User: Which surface of this bacterial YhcH/YjgK/YiaL family protein does my 74-residue minibinder cover?

Target: MIIGSLKDTQRIALFHPLFETLFDFLTNNDLADIQLGKTELLENKLYIICSVLEKGASREQLLEGHRKYIDVHILLEGKETIGWTPLSKALCKQKDYDEAKDYLLYADTPSVFIDVNPGEFVIVYPEDLHAPGIGDGKIRKLVAKVLLDS

Starting binder: SKLAELLGGDVLFEPGEPLTFLVMADGKLHEIEIKEDPENEEEVIEKFEEKLKEKGVDNPESVHIPTNSPVYLV

A model of the two together, with the target as the first chain:
Amino acid sequence: MIIGSLKDTQRIALFHPLFETLFDFLTNNDLADIQLGKTELLENKLYIICSVLEKGASREQLLEGHRKYIDVHILLEGKETIGWTPLSKALCKQKDYDEAKDYLLYADTPSVFIDVNPGEFVIVYPEDLHAPGIGDGKIRKLVAKVLLDS
Amino acid sequence: SKLAELLGGDVLFEPGEPLTFLVMADGKLHEIEIKEDPENEEEVIEKFEEKLKEKGVDNPESVHIPTNSPVYLV
Repeated sequence: MIIGSLKDTQRIALFHPLFETLFDFLTNNDLADIQLGKTELLENKLYIICSVLEKGASREQLLEGHRKYIDVHILLEGKETIGWTPLSKALCKQKDYDEAKDYLLYADTPSVFIDVNPGEFVIVYPEDLHAPGIGDGKIRKLVAKVLLDS
Repeated sequence: SKLAELLGGDVLFEPGEPLTFLVMADGKLHEIEIKEDPENEEEVIEKFEEKLKEKGVDNPESVHIPTNSPVYLV
């Protein structure tokens, strides 16, 4: 798992071939103008989802895991808390991996809660379970999906 | 709508693909899948409530959309 800022992406961008494409898009566009919903940056390999939560989830939010895509959670407005636990530690499986939908679920209490401010991001890999969208108020965010094997 | 209240917003979705919602009720997780290819948000809401009823889920407490489901909050 990587916690970072959009102001400091040069080192982080080296960790995946498509991270430079993602961060260049975010730098070259006004984040206030990103359309709600899905935007494909590279067909089937890299897309972003812009969403607005009028009220965030409680800290009982489920832990998600993925095997095919990396998640990059980028906060645009408000405040988001993201729960984290390593997959190797998780015990309370709620759903086995669904290959068609690329997710699995656990109900464990997260080991760590990470407070994300606007312009900050969290990168989660297949070994990282994450509970996104936790908060008390309005949240505007991006989720970038990056094909792991690309 | 009940779906919008539980999600904290309205939804957009990709047509032609199954939509997945995760519903917590009475300490249990229920997966709601809509395969009928709805044309608009009103049909999504109608199908969602229909499937909750079919599963006997009377008191949904929360709804979560998996980050890879073709449903997006707006």

Reply: It covers several strands and their neighboring loops. There the target presents hydrophobic residues such as Leu36, Ile49, Leu53, Leu62 and Leu105, polar ones such as Gln61, Glu64 and Tyr103, and positive charges at Lys95, Lys101 and Lys145. All structures and binding effects here are computed predictions, not experimental measurements.

User: What happens on changing binder Leu12 to Trp?

Reply: Predicted affinity stays about level, so the starting design remains the running best. Leu12, on the first strand, rests against target Leu36. The mutant cannot be placed reliably, so its contacts offer no explanation.

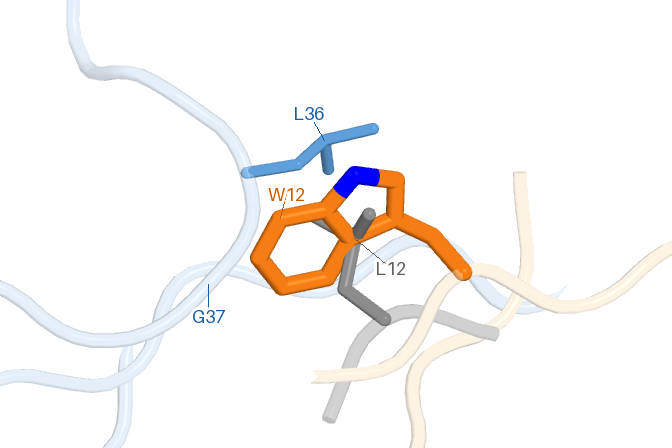
Binder Leu12 to Trp, with the old side chain gray, the new one orange, and target Leu36 and Gly37 blue. Each close-up shows one of several predicted models, with close polar atoms joined by dashes; the text goes by what most predictions agree on, which may be fewer bonds.

User: What about Leu22 to Tyr with Leu73 to Val?

Reply: Predicted affinity rises, making this the running best. On the second strand, Tyr22 keeps leucine's contact with target Leu105, reaches Lys95 and hydrogen-bonds to Tyr103, which loses its bond to binder Glu31. On the fifth strand, Val73 still meets target Leu53 and adds a backbone hydrogen bond with Val52. Either change could be responsible.

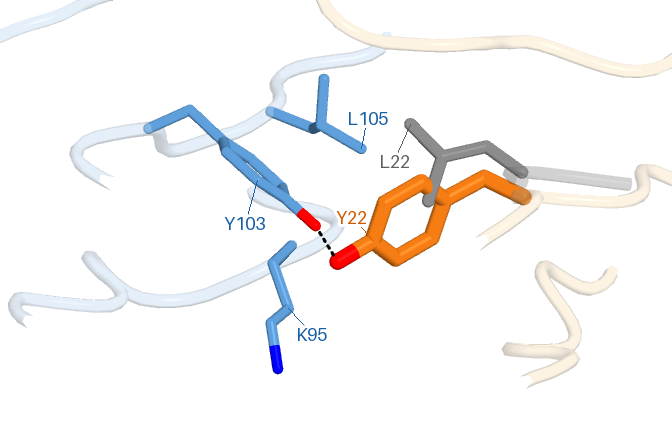
Binder Leu22 to Tyr beside target Lys95, Tyr103 and Leu105.

User: From there, Glu14 to Tyr and Thr67 to Gln?

Reply: Predicted affinity falls, and neither loop change is kept. Tyr14 trades a slight touch on target Lys38 for Leu36 and Gly37. Thr67's hydroxyl bonds to target Glu64, His66 and Asp71, whereas the longer glutamine bonds to Lys141, perhaps overshooting that polar cluster.

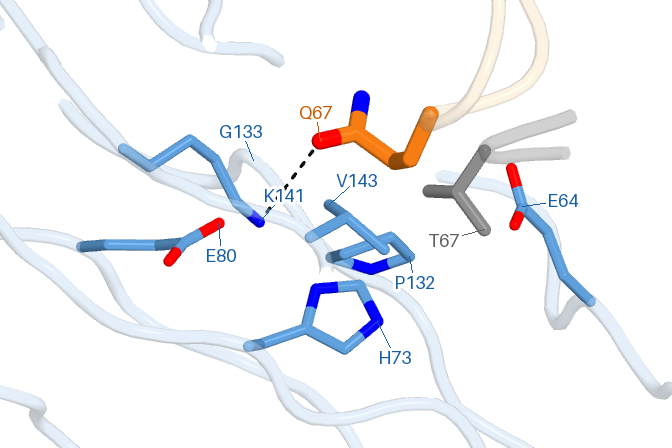
Binder Thr67 to Gln among target Glu64, His73, Pro132 and Lys141.

User: And Leu7 to Val with Tyr22 to Leu?

Reply: This pair lowers predicted affinity. Position 7, in the first helix, only grazes target Leu53 either way. Leu22 touches target Tyr103 and Leu105 but lacks tyrosine's hydrogen bond and its reach to Lys95, the likelier cause.

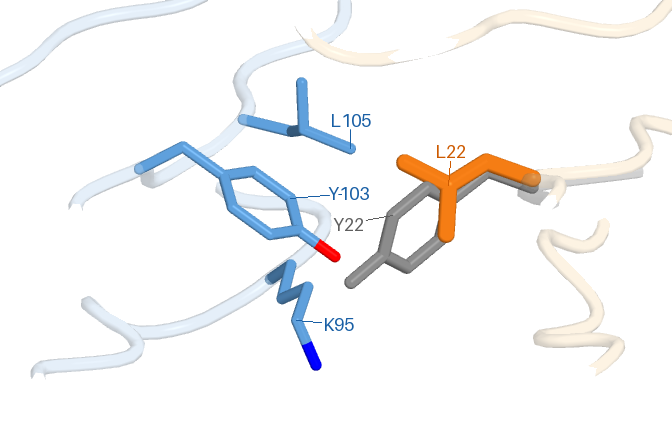
Binder Tyr22 to Leu beside target Lys95, Tyr103 and Leu105.

User: How do Leu7 to Phe, Asn68 to His and Val73 to Phe fare?

Reply: Predicted affinity falls. Loop residue Asn68 hydrogen-bonds to the target backbone at Lys101 and Asp102, while histidine instead leans on Tyr103, possibly a poor exchange. Phe7 merely brushes target Lys55 and Phe73 keeps valine's contacts, but binder Gly8 loses its backbone bond to target Glu54.

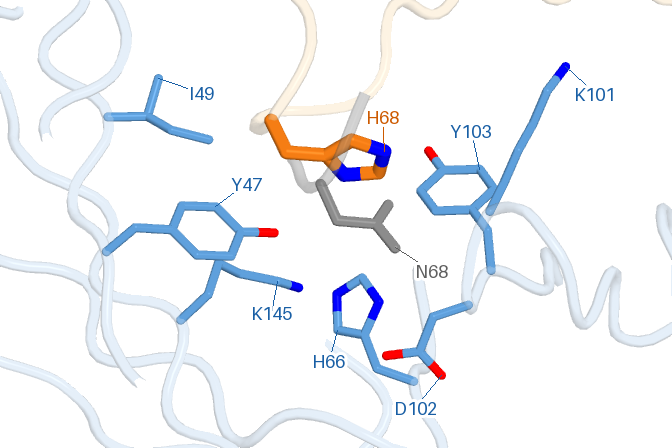
Binder Asn68 to His near target Lys101, Asp102 and Tyr103.

User: What of Leu29 to Lys, Glu31 to Asp and Asn68 to Thr?

Reply: Predicted affinity falls steeply, and no dependable binding arrangement emerges. In the running best, the third strand sets Leu29 against target Gln94 and pairs Glu31 with target Lys95. Shortening the acid and adding a positive charge nearby might upset that salt bridge, while threonine might miss Asn68's bonds.

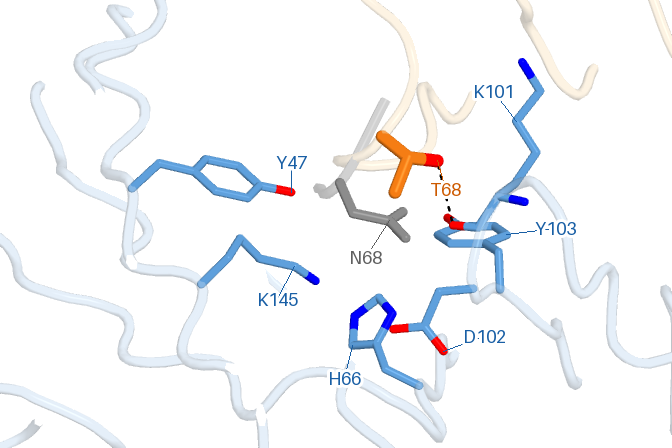
Binder Asn68 to Thr near target Lys101, Asp102 and Lys145.

User: Pro66 to Phe, Asn68 to Trp and Tyr72 to Trp?

Reply: There is a large fall in predicted affinity. Pro66 originally lies against target Tyr103, and binder Tyr72 against target Gly37, Lys38 and Ile49. The bigger rings may crowd these sites, though the mutant's placement is too uncertain to tell.

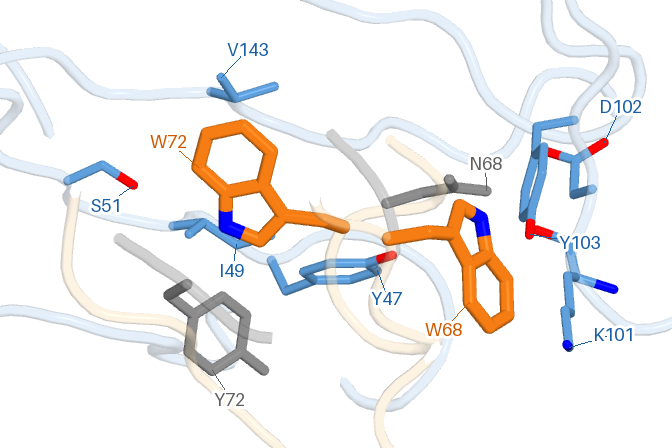
Binder Asn68 to Trp and Tyr72 to Trp, overlaid on the earlier pose, near target Tyr47, Ile49 and Tyr103.

User: What does His64 to Tyr do?

Reply: Predicted affinity rises sharply, and this mutant becomes the running best. Like histidine, tyrosine on the fourth strand touches target Leu62 and Leu105 and hydrogen-bonds to target Glu64, but it rests against Gln61 instead of bonding to it. Binder Leu29 also gains contact with target Leu62. The larger ring probably fills this partly hydrophobic patch better while still offering a polar tip.

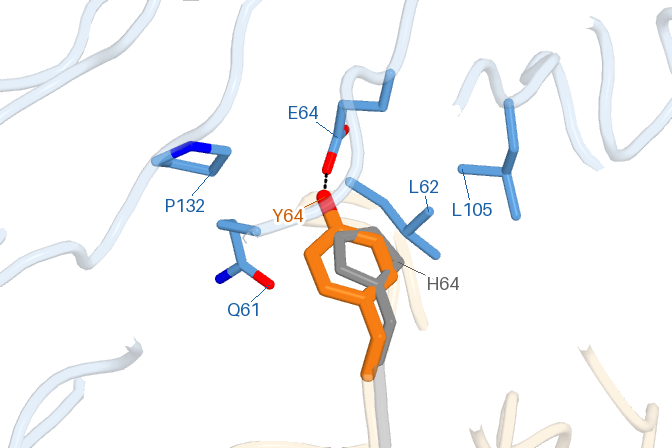
Binder His64 to Tyr among target Gln61, Leu62, Glu64 and Leu105.

User: On that background, Leu7 to Ile and Thr67 to Val?

Reply: Predicted affinity falls. Ile7 remains marginal, near target Leu53. Valine preserves threonine's shape and packing but has no hydroxyl for target Glu64, His66 and Asp71, which suggests polarity matters here.

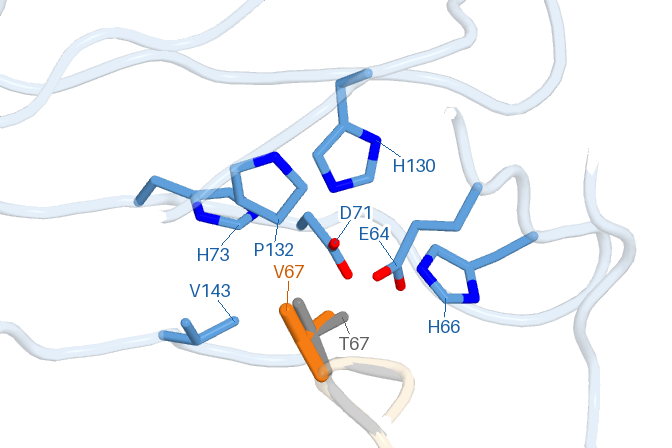
Binder Thr67 to Val among target Glu64, His66, Asp71 and Val143.

User: How about Tyr22 to His?

Reply: Predicted affinity is essentially unchanged, so Tyr22 stays. Histidine likewise hydrogen-bonds to target Tyr103 and meets Leu105, and it also touches Lys95. Either polar ring apparently serves.

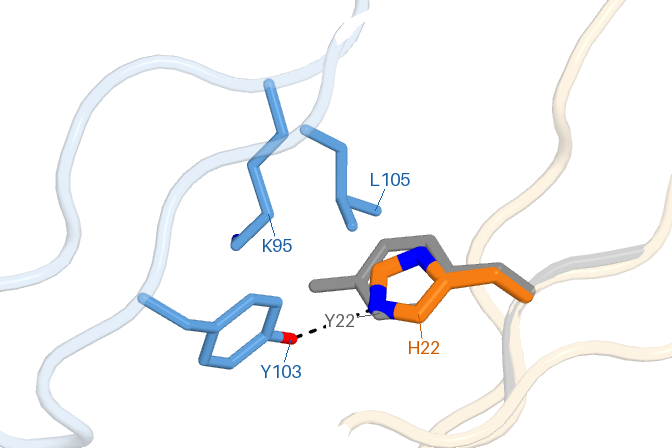
Binder Tyr22 to His beside target Lys95, Tyr103 and Leu105.

User: Leu12 to Ile, Tyr22 to Phe and Tyr64 to Asp?

Reply: Together they send predicted affinity far down. Asp64 gives up the ring's packing and puts a negative charge beside target Glu64, where repulsion is likely. Phe22 cannot hydrogen-bond to target Tyr103, and Ile12 loses a faint contact with target Leu36.

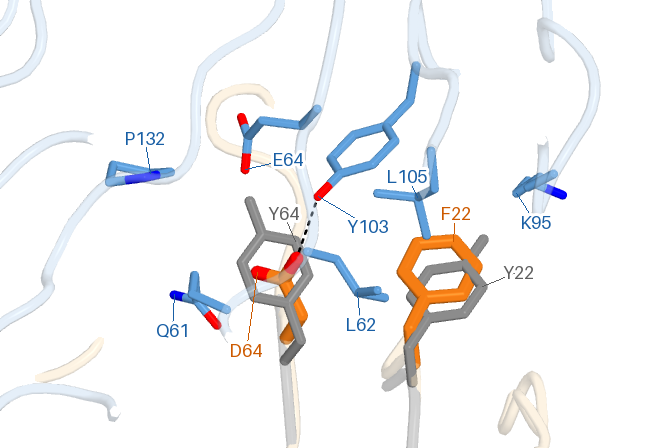
Binder Tyr64 to Asp and Tyr22 to Phe near target Leu62, Glu64 and Tyr103.

User: And Glu14 to Asp, Tyr64 to Asn and Val73 to Tyr?

Reply: Again predicted affinity falls a long way. Asn64 bonds to target Gln61 and touches Leu62 but misses Leu105 and Glu64, so even a neutral replacement may be too small. Tyr73 loses the backbone bond with target Val52, and Asp14 no longer brushes target Lys38.

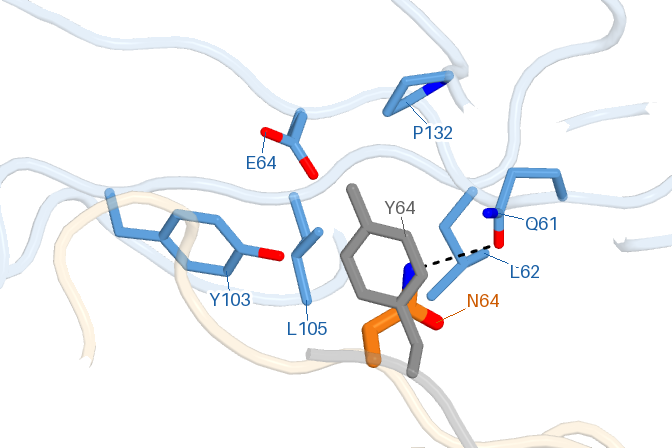
Binder Tyr64 to Asn among target Gln61, Leu62, Glu64 and Leu105.

User: What about Leu12 to Met, Tyr22 to Asp and Thr67 to Asp?

Reply: Predicted affinity rises, and all three changes enter the running best. Asp22 gives up the ring's packing but keeps the hydrogen bond to target Tyr103 and forms a salt bridge with Lys95. Asp67 exchanges threonine's hydrogen bonds for a salt bridge with target Lys145, despite lying near the target's acidic Glu64 and Asp71. Met12 only skims target Leu36 and Gly37. The new charge pairs plausibly outweigh the losses, though no change is isolated.

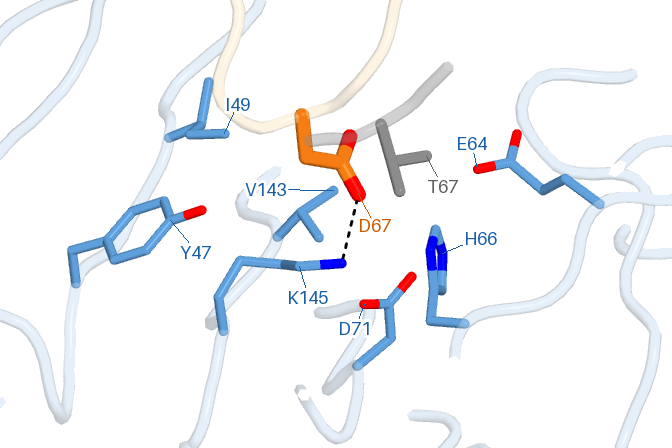
Binder Thr67 to Asp among target Glu64, Asp71 and Lys145.

User: From that design, Gly8 to Ile and Asp22 to Gln?

Reply: Predicted affinity falls heavily. Gln22 still bonds to target Tyr103 but has no charge to pair with Lys95. In its loop, Ile8 leans on target Lys55 but loses glycine's backbone bonds with Glu54 and Lys55. Both losses may count.

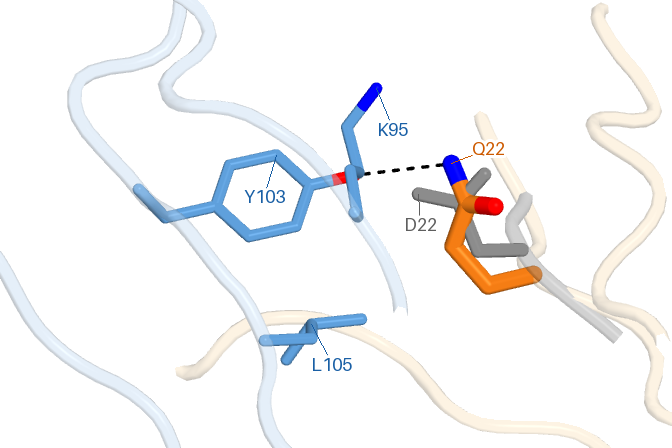
Binder Asp22 to Gln beside target Lys95, Tyr103 and Leu105.

User: Lys53 to Glu, Asn68 to Tyr and Tyr72 to Phe?

Reply: A steep fall in predicted affinity follows, and the binder shifts position. Tyr68 loses asparagine's hold on target Ala100 and Lys101, while Phe72 leaves target Gly37, Lys38 and Ile49. Binder position 53, in the second helix, makes no lasting contact before or after.

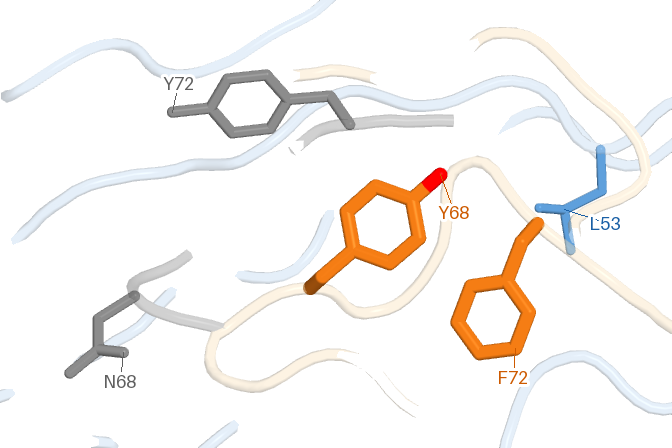
Binder Tyr72 to Phe and Asn68 to Tyr, with the old binder overlaid on the new pose and target Leu53 drawn.

User: How do Met12 to Phe, Met24 to Arg and Tyr64 to Asn fare?

Reply: Predicted affinity falls sharply. Asn64 keeps target Leu62 but loses Gln61 and Leu105. On the second strand, Arg24 replaces methionine's packing against target Leu62 and Gln94 with a hydrogen bond to Gln94. Phe12 finds no stable partner. Thinner hydrophobic cover may explain the result.

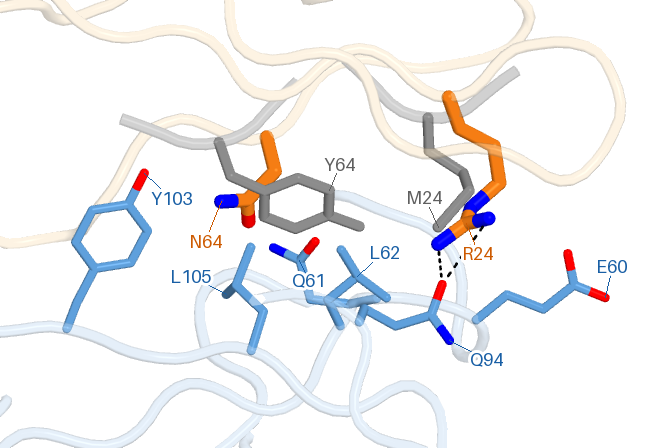
Binder Tyr64 to Asn and Met24 to Arg near target Gln61, Leu62, Gln94 and Leu105.

User: What of Thr20 to Ile with Tyr64 to His?

Reply: This mutant's predicted affinity is far lower. Position 20, on the second strand, meets target Lys101 either way. His64 still touches target Leu62 and Leu105 and bonds to Gln61, trading a bond to Leu62's backbone for one to Glu64. These similar contacts don't readily explain so large a fall.

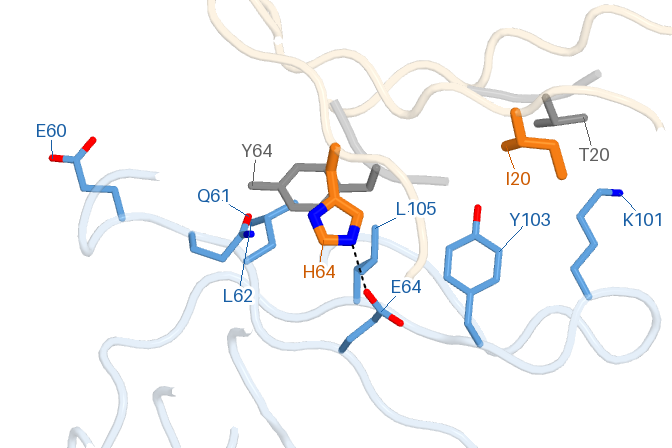
Binder Tyr64 to His and Thr20 to Ile near target Gln61, Leu62, Glu64 and Lys101.

User: And Met12 to Gln?

Reply: Predicted affinity falls. Glutamine loses methionine's light touch on target Leu36 and Gly37, and elsewhere binder Tyr64 parts from target Gln61. With so little local contact at stake, the effect may be indirect.

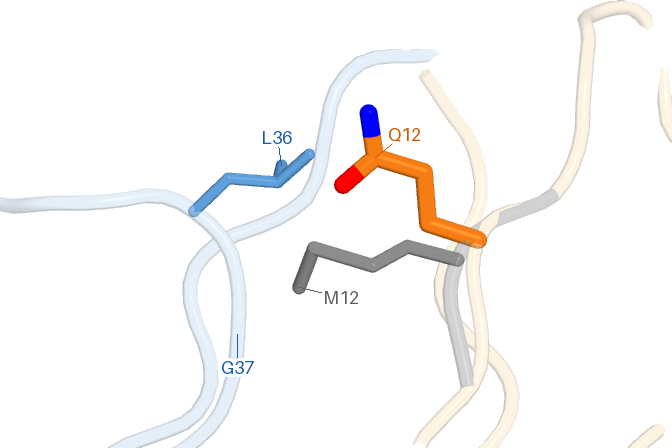
Binder Met12 to Gln beside target Leu36 and Gly37.

User: What about Asp22 to Gln with Ile65 to Val?

Reply: Predicted affinity falls greatly, and the mutant has no trustworthy placement. Loop residue Ile65 only grazes target Tyr103 beforehand, so removing Asp22's charge opposite target Lys95 is a plausible, unproven cause.

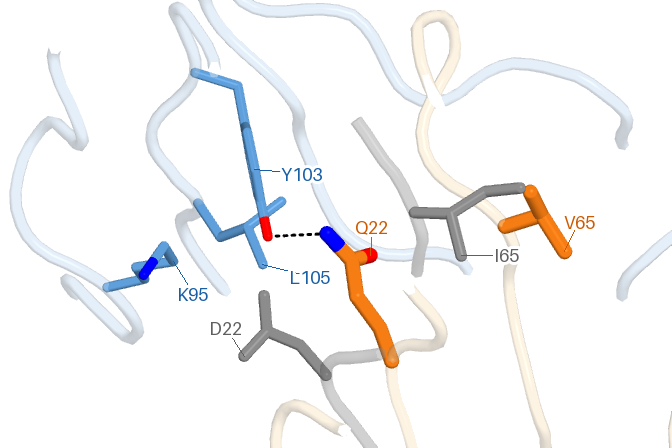
Binder Asp22 to Gln and Ile65 to Val near target Lys95, Tyr103 and Leu105.

User: Which design comes out best overall?

Reply: The best carries Leu12 to Met, Leu22 to Asp, His64 to Tyr, Thr67 to Asp and Leu73 to Val. Its predicted affinity is far above the starting design's, and its interface is modelled with confidence.

Final binder: SKLAELLGGDVMFEPGEPLTFDVMADGKLHEIEIKEDPENEEEVIEKFEEKLKEKGVDNPESVYIPDNSPVYVV

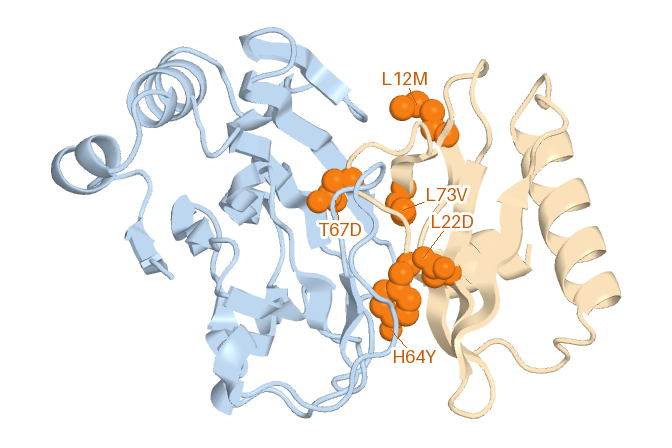
The final complex, with the target pale blue, the binder pale orange and side chains that differ from the start as orange spheres.

User: So what does this target want from a binder?

Reply: The predictions most clearly favor tyrosine at binder position 64, covering target Gln61, Leu62 and Leu105. At position 22 they favor a hydrogen-bonding partner for target Tyr103, with aspartate also pairing with Lys95. Position 67 appears to suit a short polar side chain: threonine for the cluster around target Glu64, or aspartate for Lys145.

Around these, the favored binder keeps backbone bonds through Gly8 and Val73, Asn68's bond to the target backbone, Glu31's salt bridge, and packing from Met24 and Tyr72. At peripheral position 12, methionine is preferred to glutamine.

The predictions argue against smaller or acidic residues at 64, glutamine at 22, valine or glutamine at 67, and rings at 68. Most of those warnings come from combined changes, so they are less certain than the preference for Tyr64.